# Reshaping a nanobody against a Lactobacillus PRD domain-containing protein

The target is a PRD domain-containing protein from Lactobacillus.

Target sequence: MQITNLISGIISIIQFQYKLTLDTNSFNYSRFITHLRILLVRLLRNHPNPNQKLDPSLLSFMKIKYNKAYDTAERIATYLHSKMGWTLDSDDKFYLVLHIFRVTSRQEK

Starting nanobody, numbered sequentially along the chain: DVQLVESGGGLVQPGGSLRLSCAASESILNAPLAAWYRQGPGEQRELVAVIVFEADPPYADSVKGRFTISRDNAKNMVYLLMSNLRPEDTAVYYCNRYRGGPWGQGTQVTVSS

All structures and binding effects here are computed rather than measured, so they may be mistaken.

## V52I + Y98L

The first mutant, V52I + Y98L, is predicted to bind more weakly than the starting nanobody, which remains the parent. In the parent, Val52 in CDR2 rests against the target's Leu98 and Phe101, while Tyr98 in CDR3 covers the target's Leu54, Phe94 and Leu98. Removing the aromatic ring may weaken that hydrophobic cover, but the mutant cannot be placed reliably, so its contacts are unknown.

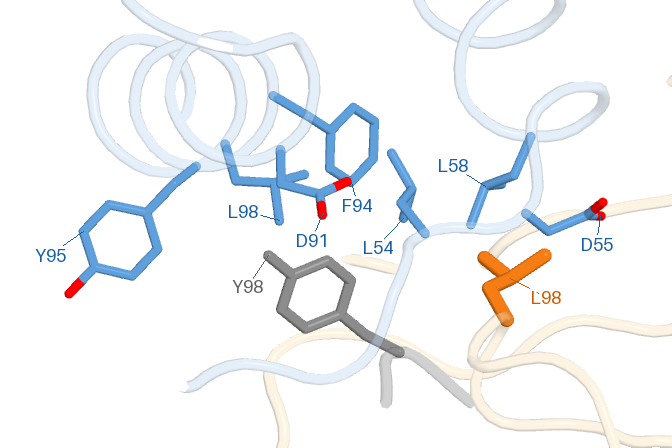
Y98L overlaid on the parent's pose, with the old side chain gray, the new one orange and target residues, including Leu54, Phe94 and Leu98, blue. Only one of the repeated predictions is pictured each time, with dashes for its possible hydrogen bonds; the discussion ignores those that don't recur across predictions.

## L33S + P57A

Combining L33S + P57A gives a mutant predicted to bind more weakly, and the parent stays. Leu33 in CDR1 sits among the target's Leu58, Phe94 and Leu98, whereas Pro57 in CDR2 makes no consistent contact. A small, polar serine probably suits that oily patch poorly, although there is no dependable pose to confirm it.

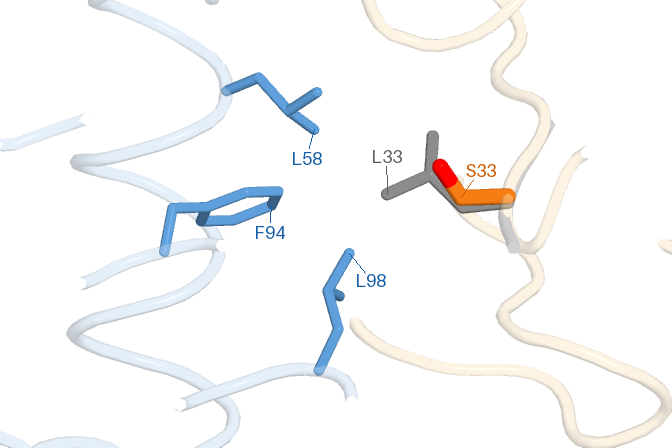
L33S superimposed on the parent's pose, beside target Leu58, Phe94 and Leu98.

## P32F + P58W

With P32F + P58W, the nanobody is predicted to bind more tightly, and this mutant becomes the parent. In CDR1, Pro32 touches only the target's Leu98, but Phe32 also reaches its Arg31, His99 and Arg102. In CDR2, Pro58 lies against target Phe61, Lys65 and Tyr66, while Trp58 meets Leu58 and Phe61 and hydrogen-bonds to Ser57. Both rings plausibly cover surface that proline cannot reach.

The whole binder also shifts. Its Phe53 gains contacts with target Tyr66, Leu98 and Phe101, while its Leu33 and Leu47 leave target Leu58 and its Tyr37 loses a hydrogen bond to target Asp55. The benefit could come from either ring or from this new seating.

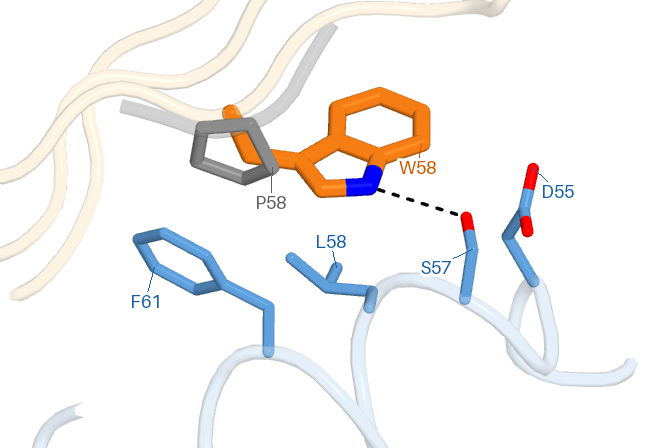
P58W near target Ser57, Leu58 and Phe61, with the old binder laid onto the new pose.

## V52I + A55T

The CDR2 mutant V52I + A55T is predicted to bind more tightly, so both replacements carry forward. In the shifted pose, Val52 touches only the target's Tyr66. Isoleucine, one carbon larger, keeps that contact and adds target Phe61. Position 55 has no lasting contact as either alanine or threonine, which makes the extra hydrophobic packing the likelier explanation, though an effect of Thr55 on the loop is possible.

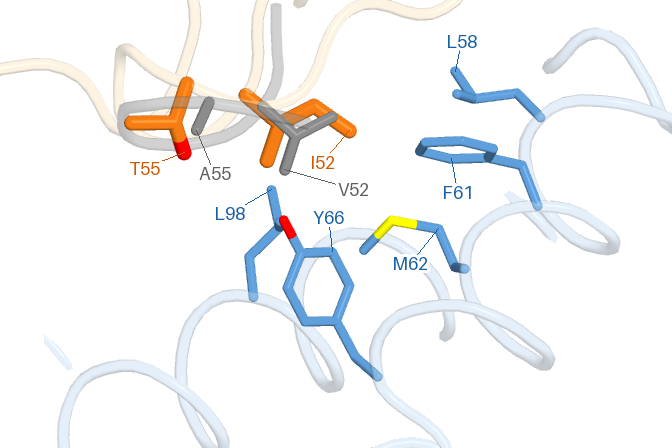
V52I and A55T with target residues including Phe61, Met62 and Tyr66.

## N30G + P57T

Predicted binding is essentially unchanged by N30G + P57T, and the parent is retained. Asn30 in CDR1 hydrogen-bonds to the target's Arg31 through its backbone, which glycine can also do. Binder position 57 only grazes target Phe61 with either side chain. The binder's Tyr98 loses contact with target Leu58, at no evident net cost.

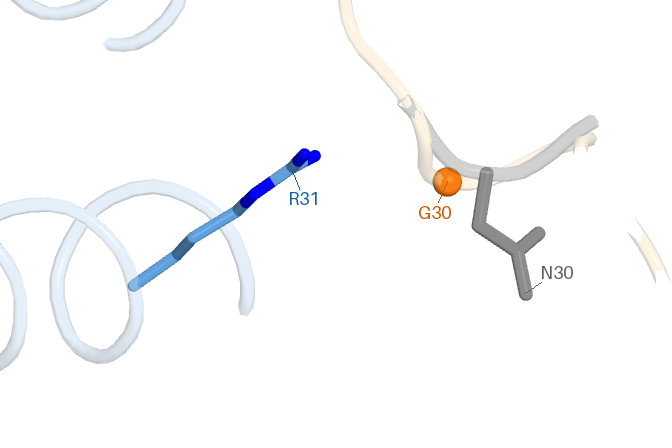
N30G next to target Arg31.

## A34M + Y98L

The A34M + Y98L mutant is predicted to bind more tightly and takes over as parent. The binder's Tyr98 touches target Leu54, Leu58 and Phe94, and leucine keeps only Phe94. Position 34 in CDR1 makes no regular contact before or after, while the binder's Asn30 gains one with target Phe27.

These contacts do not readily explain the gain. Y98L also appears in the unsuccessful first mutant, so its value may depend on the pose, or Met34 may help by supporting the loops.

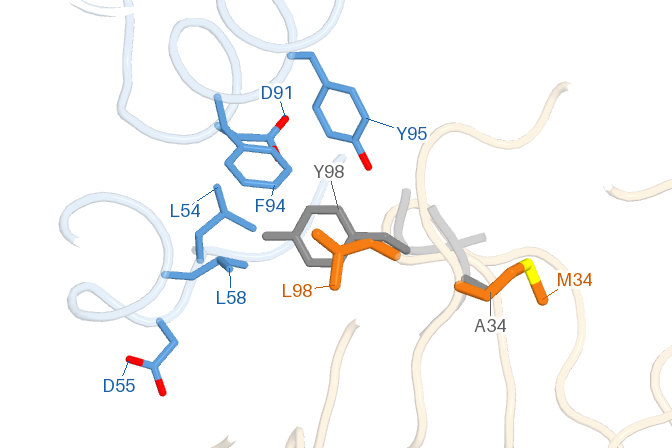
Y98L and A34M with target residues including Leu54, Leu58, Phe94 and Tyr95.

## F53W + E54Q

After F53W + E54Q, the nanobody is predicted to bind much more weakly, so neither replacement is kept. Phe53 in CDR2 nestles among the target's Tyr66, Leu98, Phe101 and Arg102. Tryptophan holds only the last two, perhaps because its larger ring cannot settle in the same way. Neutral glutamine also gives up the salt bridge from Glu54 to target Arg102, and the binder's Asn30 leaves target Phe27. Shape, charge or both could be responsible.

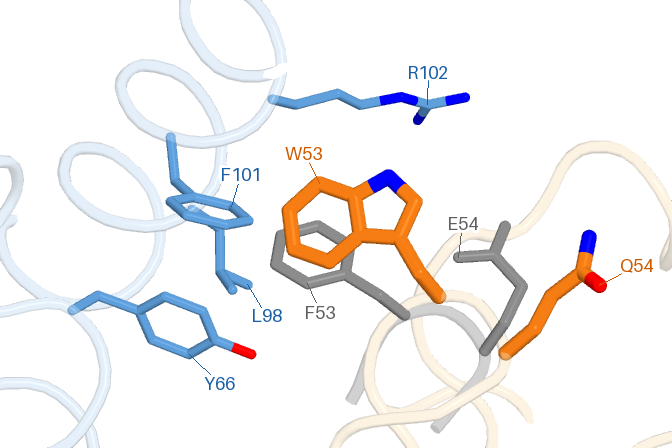
F53W and E54Q beside target Tyr66, Leu98, Phe101 and Arg102.

## I52V + W58R

Compared with the parent, I52V + W58R is predicted to bind far more weakly, and it is dropped. The parent's Trp58 spreads over target Asp55, Ser57, Leu58 and Phe61, whereas arginine touches only Phe61. Shortening the binder's Ile52 to valine keeps target Tyr66 but releases Phe61. A flexible, charged side chain is probably a poor substitute for a broad ring on this partly hydrophobic surface.

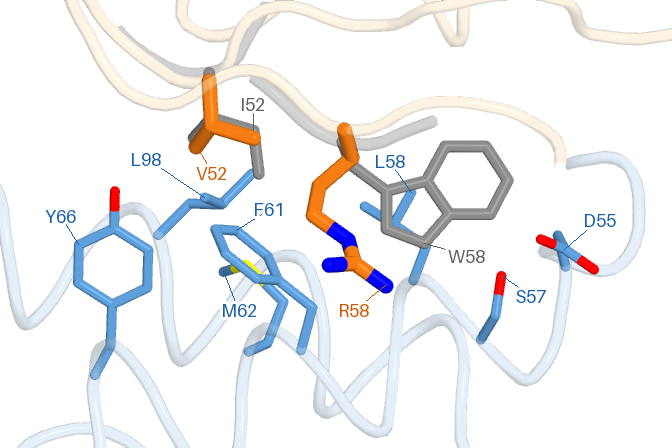
W58R and I52V with target residues including Asp55, Leu58, Phe61 and Tyr66.

## F53Q + D56T

F53Q + D56T yields a mutant predicted to bind much more weakly, leaving the parent in place. Gln53 merely brushes the target's Phe101, abandoning most of the patch that phenylalanine covers. Nearby in CDR2, Thr56 preserves Asp56's hydrogen bond to target Tyr66 and touches Phe61 and Lys65, but lacks the charge for the salt bridge to Lys65. The binder's Asn30 and Phe32 also let go of target Arg31, and a new contact from Phe32 to target Phe101 apparently cannot compensate.

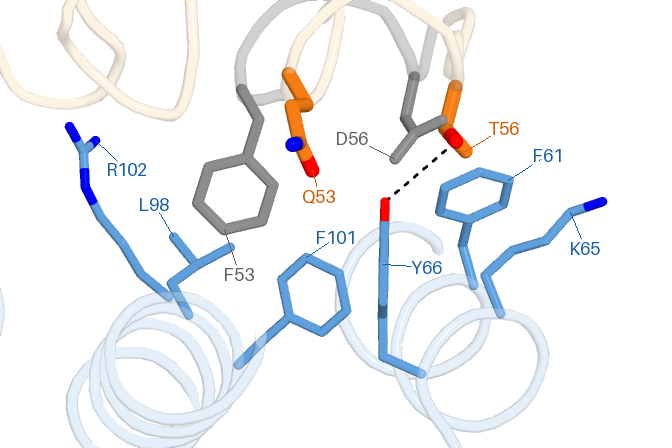
D56T and F53Q among target residues including Lys65, Tyr66 and Phe101.

## F53S + R99L

The nanobody carrying F53S + R99L is predicted to bind far more weakly and is set aside. No trustworthy pose emerges, so only the parent offers clues. There, Arg99 in CDR3 lies against the target's Asn51 and Tyr95, forms a salt bridge with Asp91 and makes a backbone hydrogen bond to Tyr95. Leucine cannot supply that charge, and serine at binder position 53 has no ring for the hydrophobic patch. Either loss could be costly.

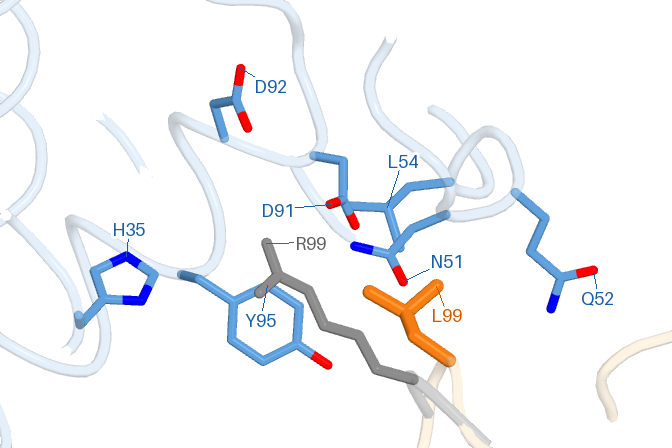
R99L overlaid on the parent's pose, near target Asn51, Asp91 and Tyr95.

## F32Y + I52V

With F32Y + I52V, the mutant is predicted to bind about as tightly as the parent, which stays. Tyr32 retains all of phenylalanine's partners and adds a hydrogen bond to the target's His99. Val52 keeps target Tyr66 and trades Phe61 for Met62. Meanwhile, the binder's Leu98 leaves target Phe94, and its Arg99 loses the salt bridge to target Asp91.

Gains and losses may cancel. Since valine is tolerated here, W58R looks like the larger problem in I52V + W58R.

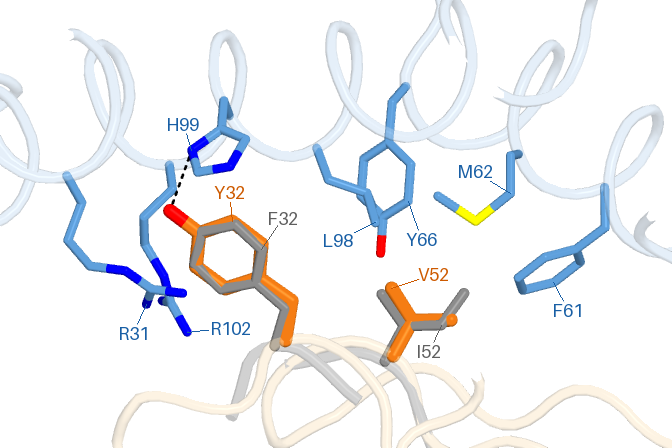
F32Y and I52V with target residues including Arg31, Met62, Tyr66 and His99.

## F53I + W58R

Pairing F53I + W58R produces a mutant predicted to bind much more weakly, and it goes no further. CDR2 loses both the ring that meets target Tyr66, Leu98, Phe101 and Arg102 and the ring that covers target Leu58 and Phe61. The mutant's placement is too uncertain to read, but the outcome fits the idea that these aromatics act as anchors.

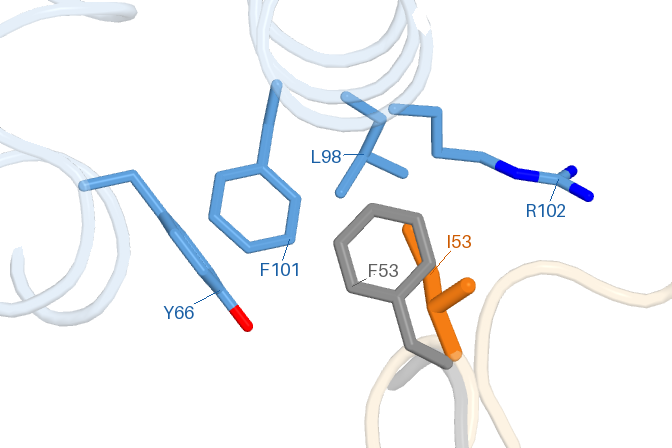
F53I with target Tyr66, Leu98, Phe101 and Arg102.

## L29A + L33V

In CDR1, L29A + L33V gives a nanobody predicted to bind more tightly, making it the new parent. Leu33 touches the target's Phe94 and Leu98, while the shorter valine touches only Phe94. Neither leucine nor alanine at position 29 engages the target consistently. No added contact accounts for the improvement, though smaller side chains might let the loop sit more comfortably.

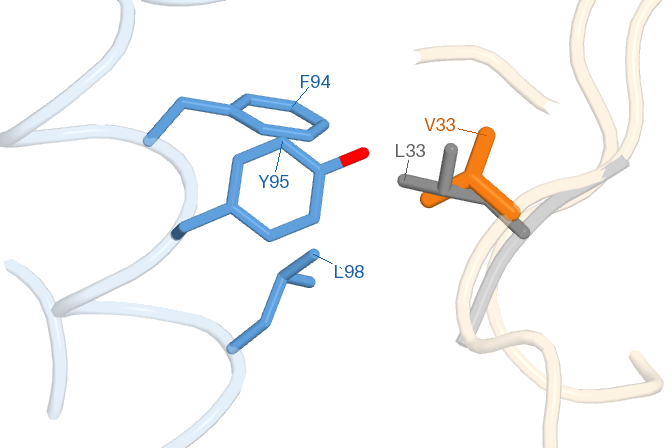
L33V beside target Phe94, Tyr95 and Leu98.

## V33I + V50T

The V33I + V50T mutant is predicted to bind more weakly, so both valines stay. Ile33 keeps the target's Phe94 and reaches its Leu98, but the binder's own Leu98 loses contact with target Tyr95. Position 50 in CDR2 only skims target Leu58 in either form. Extra bulk at 33 may disturb CDR3, or threonine's hydroxyl may be unwelcome in nonpolar surroundings.

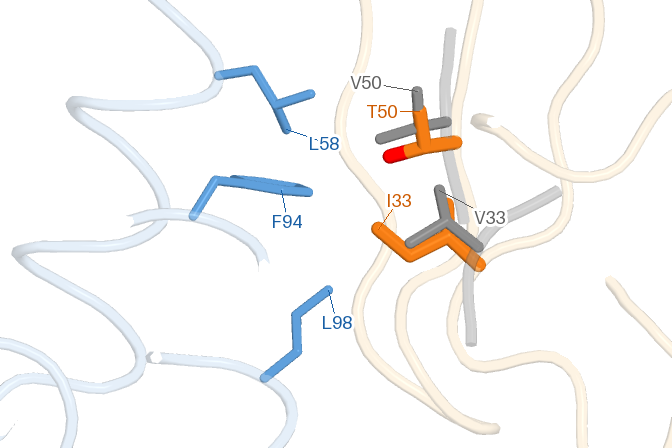
V33I and V50T near target Leu58, Phe94 and Leu98.

## V33A + P57T

With V33A + P57T, the nanobody is predicted to bind more weakly, and the parent stands. Ala33 loses valine's contact with target Phe94 and scarcely reaches Tyr95, while Thr57, like proline, just brushes target Phe61. Elsewhere, the binder's Ile52 gains target Phe94 and Leu98, and its Arg99 gains a backbone hydrogen bond to target Tyr95. Its Asp56 and Leu98, however, stop packing against target Tyr66 and Tyr95, respectively.

Because P57T also appears in a neutral mutant, the likelier cause is that alanine is too small.

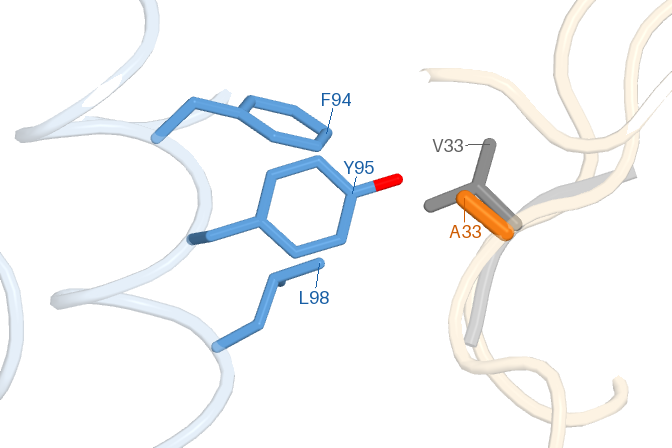
V33A next to target Phe94, Tyr95 and Leu98.

## F53I + E54A

F53I + E54A is predicted to bind far more weakly than the parent and is discarded. Ile53 still meets the target's Leu98, Phe101 and Arg102 but misses Tyr66, and Ala54 cannot form the salt bridge to target Arg102. The binder's Asp56 also stops packing against Tyr66, although its Ile52 picks up target Phe94. Hydrophobicity alone may not suffice at position 53, but the lost charge next door clouds that reading.

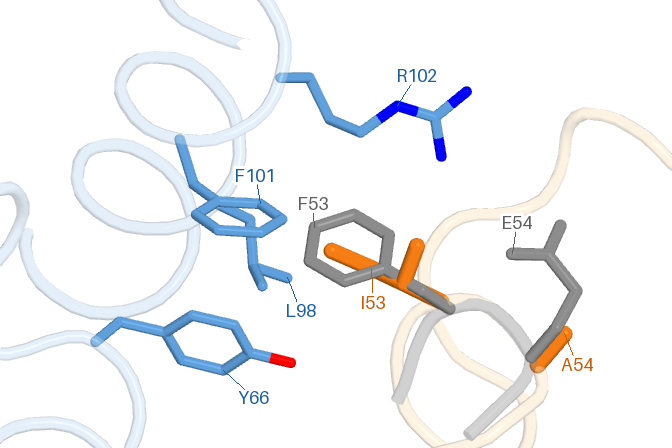
F53I and E54A among target Tyr66, Leu98, Phe101 and Arg102.

## F32D + R99Q

Introducing F32D + R99Q gives a mutant predicted to bind much more weakly, and the parent is kept. Asp32 forms salt bridges with the target's Arg31 and Arg102, but surrenders the ring's packing, including that against target Leu98 and His99. The binder's Glu54 also loses its own bridge to Arg102, perhaps through competition.

Gln99 exchanges the salt bridge to target Asp91 for a hydrogen bond, adds another to the backbone of target Gln52 and reaches Leu54. The binder's Ile52 gains target Phe94. These new contacts apparently do not repay the lost ring and charge pairs, possibly because polar groups must shed water to pair up.

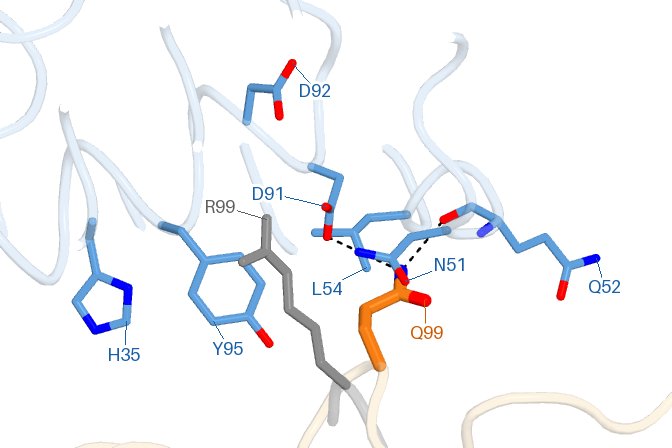
R99Q with target residues including Asn51, Gln52, Asp91 and Tyr95.

## The resulting nanobody

The best design is the parent established by L29A + L33V. It carries L29A + P32F + L33V + A34M + V52I + A55T + P58W + Y98L and is predicted to bind much more tightly than the starting nanobody, with a confidently modelled interface.

Final sequence: DVQLVESGGGLVQPGGSLRLSCAASESIANAFVMAWYRQGPGEQRELVAVIIFETDPWYADSVKGRFTISRDNAKNMVYLLMSNLRPEDTAVYYCNRLRGGPWGQGTQVTVSS

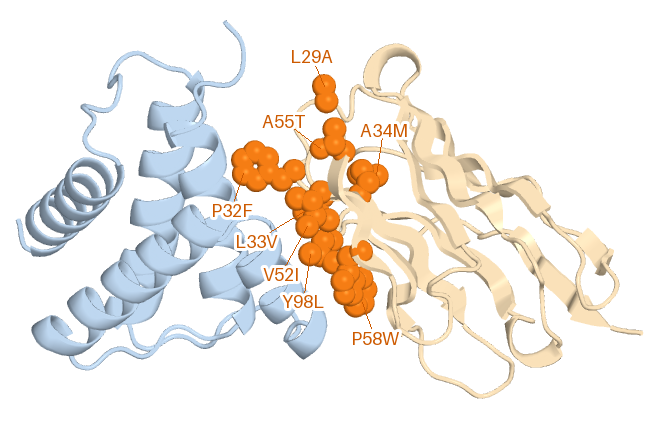
The whole final complex, with the target pale blue, the binder pale orange and side chains that differ from the start as orange spheres.

## What this target wants from a binder

The predictions favor aromatic rings at binder positions 32, 53 and 58. Phe32 spans target Arg31, Leu98, His99 and Arg102, and tyrosine appears acceptable there. Phe53 sits among target Tyr66, Leu98, Phe101 and Arg102, while Trp58 covers target Asp55, Leu58 and Phe61.

Between these rings, the preference is for aliphatic side chains of suitable size: the binder's Val33 on target Phe94, its Ile52 on target Phe61 and Tyr66, and its Leu98 on target Leu54, Phe94 and Tyr95. Complementary charges complete the interface, with binder Glu54, Asp56 and Arg99 pairing with target Arg102, Lys65 and Asp91, respectively. Binder position 30 holds target Arg31 through its backbone and seems less demanding.

Because the replacements come in pairs, individual roles remain inferences. Even so, the predictions argue against replacing Phe53, exchanging the rings at 32 or 58 for charged residues, neutralizing the salt-bridging side chains, or making position 33 larger or smaller than valine.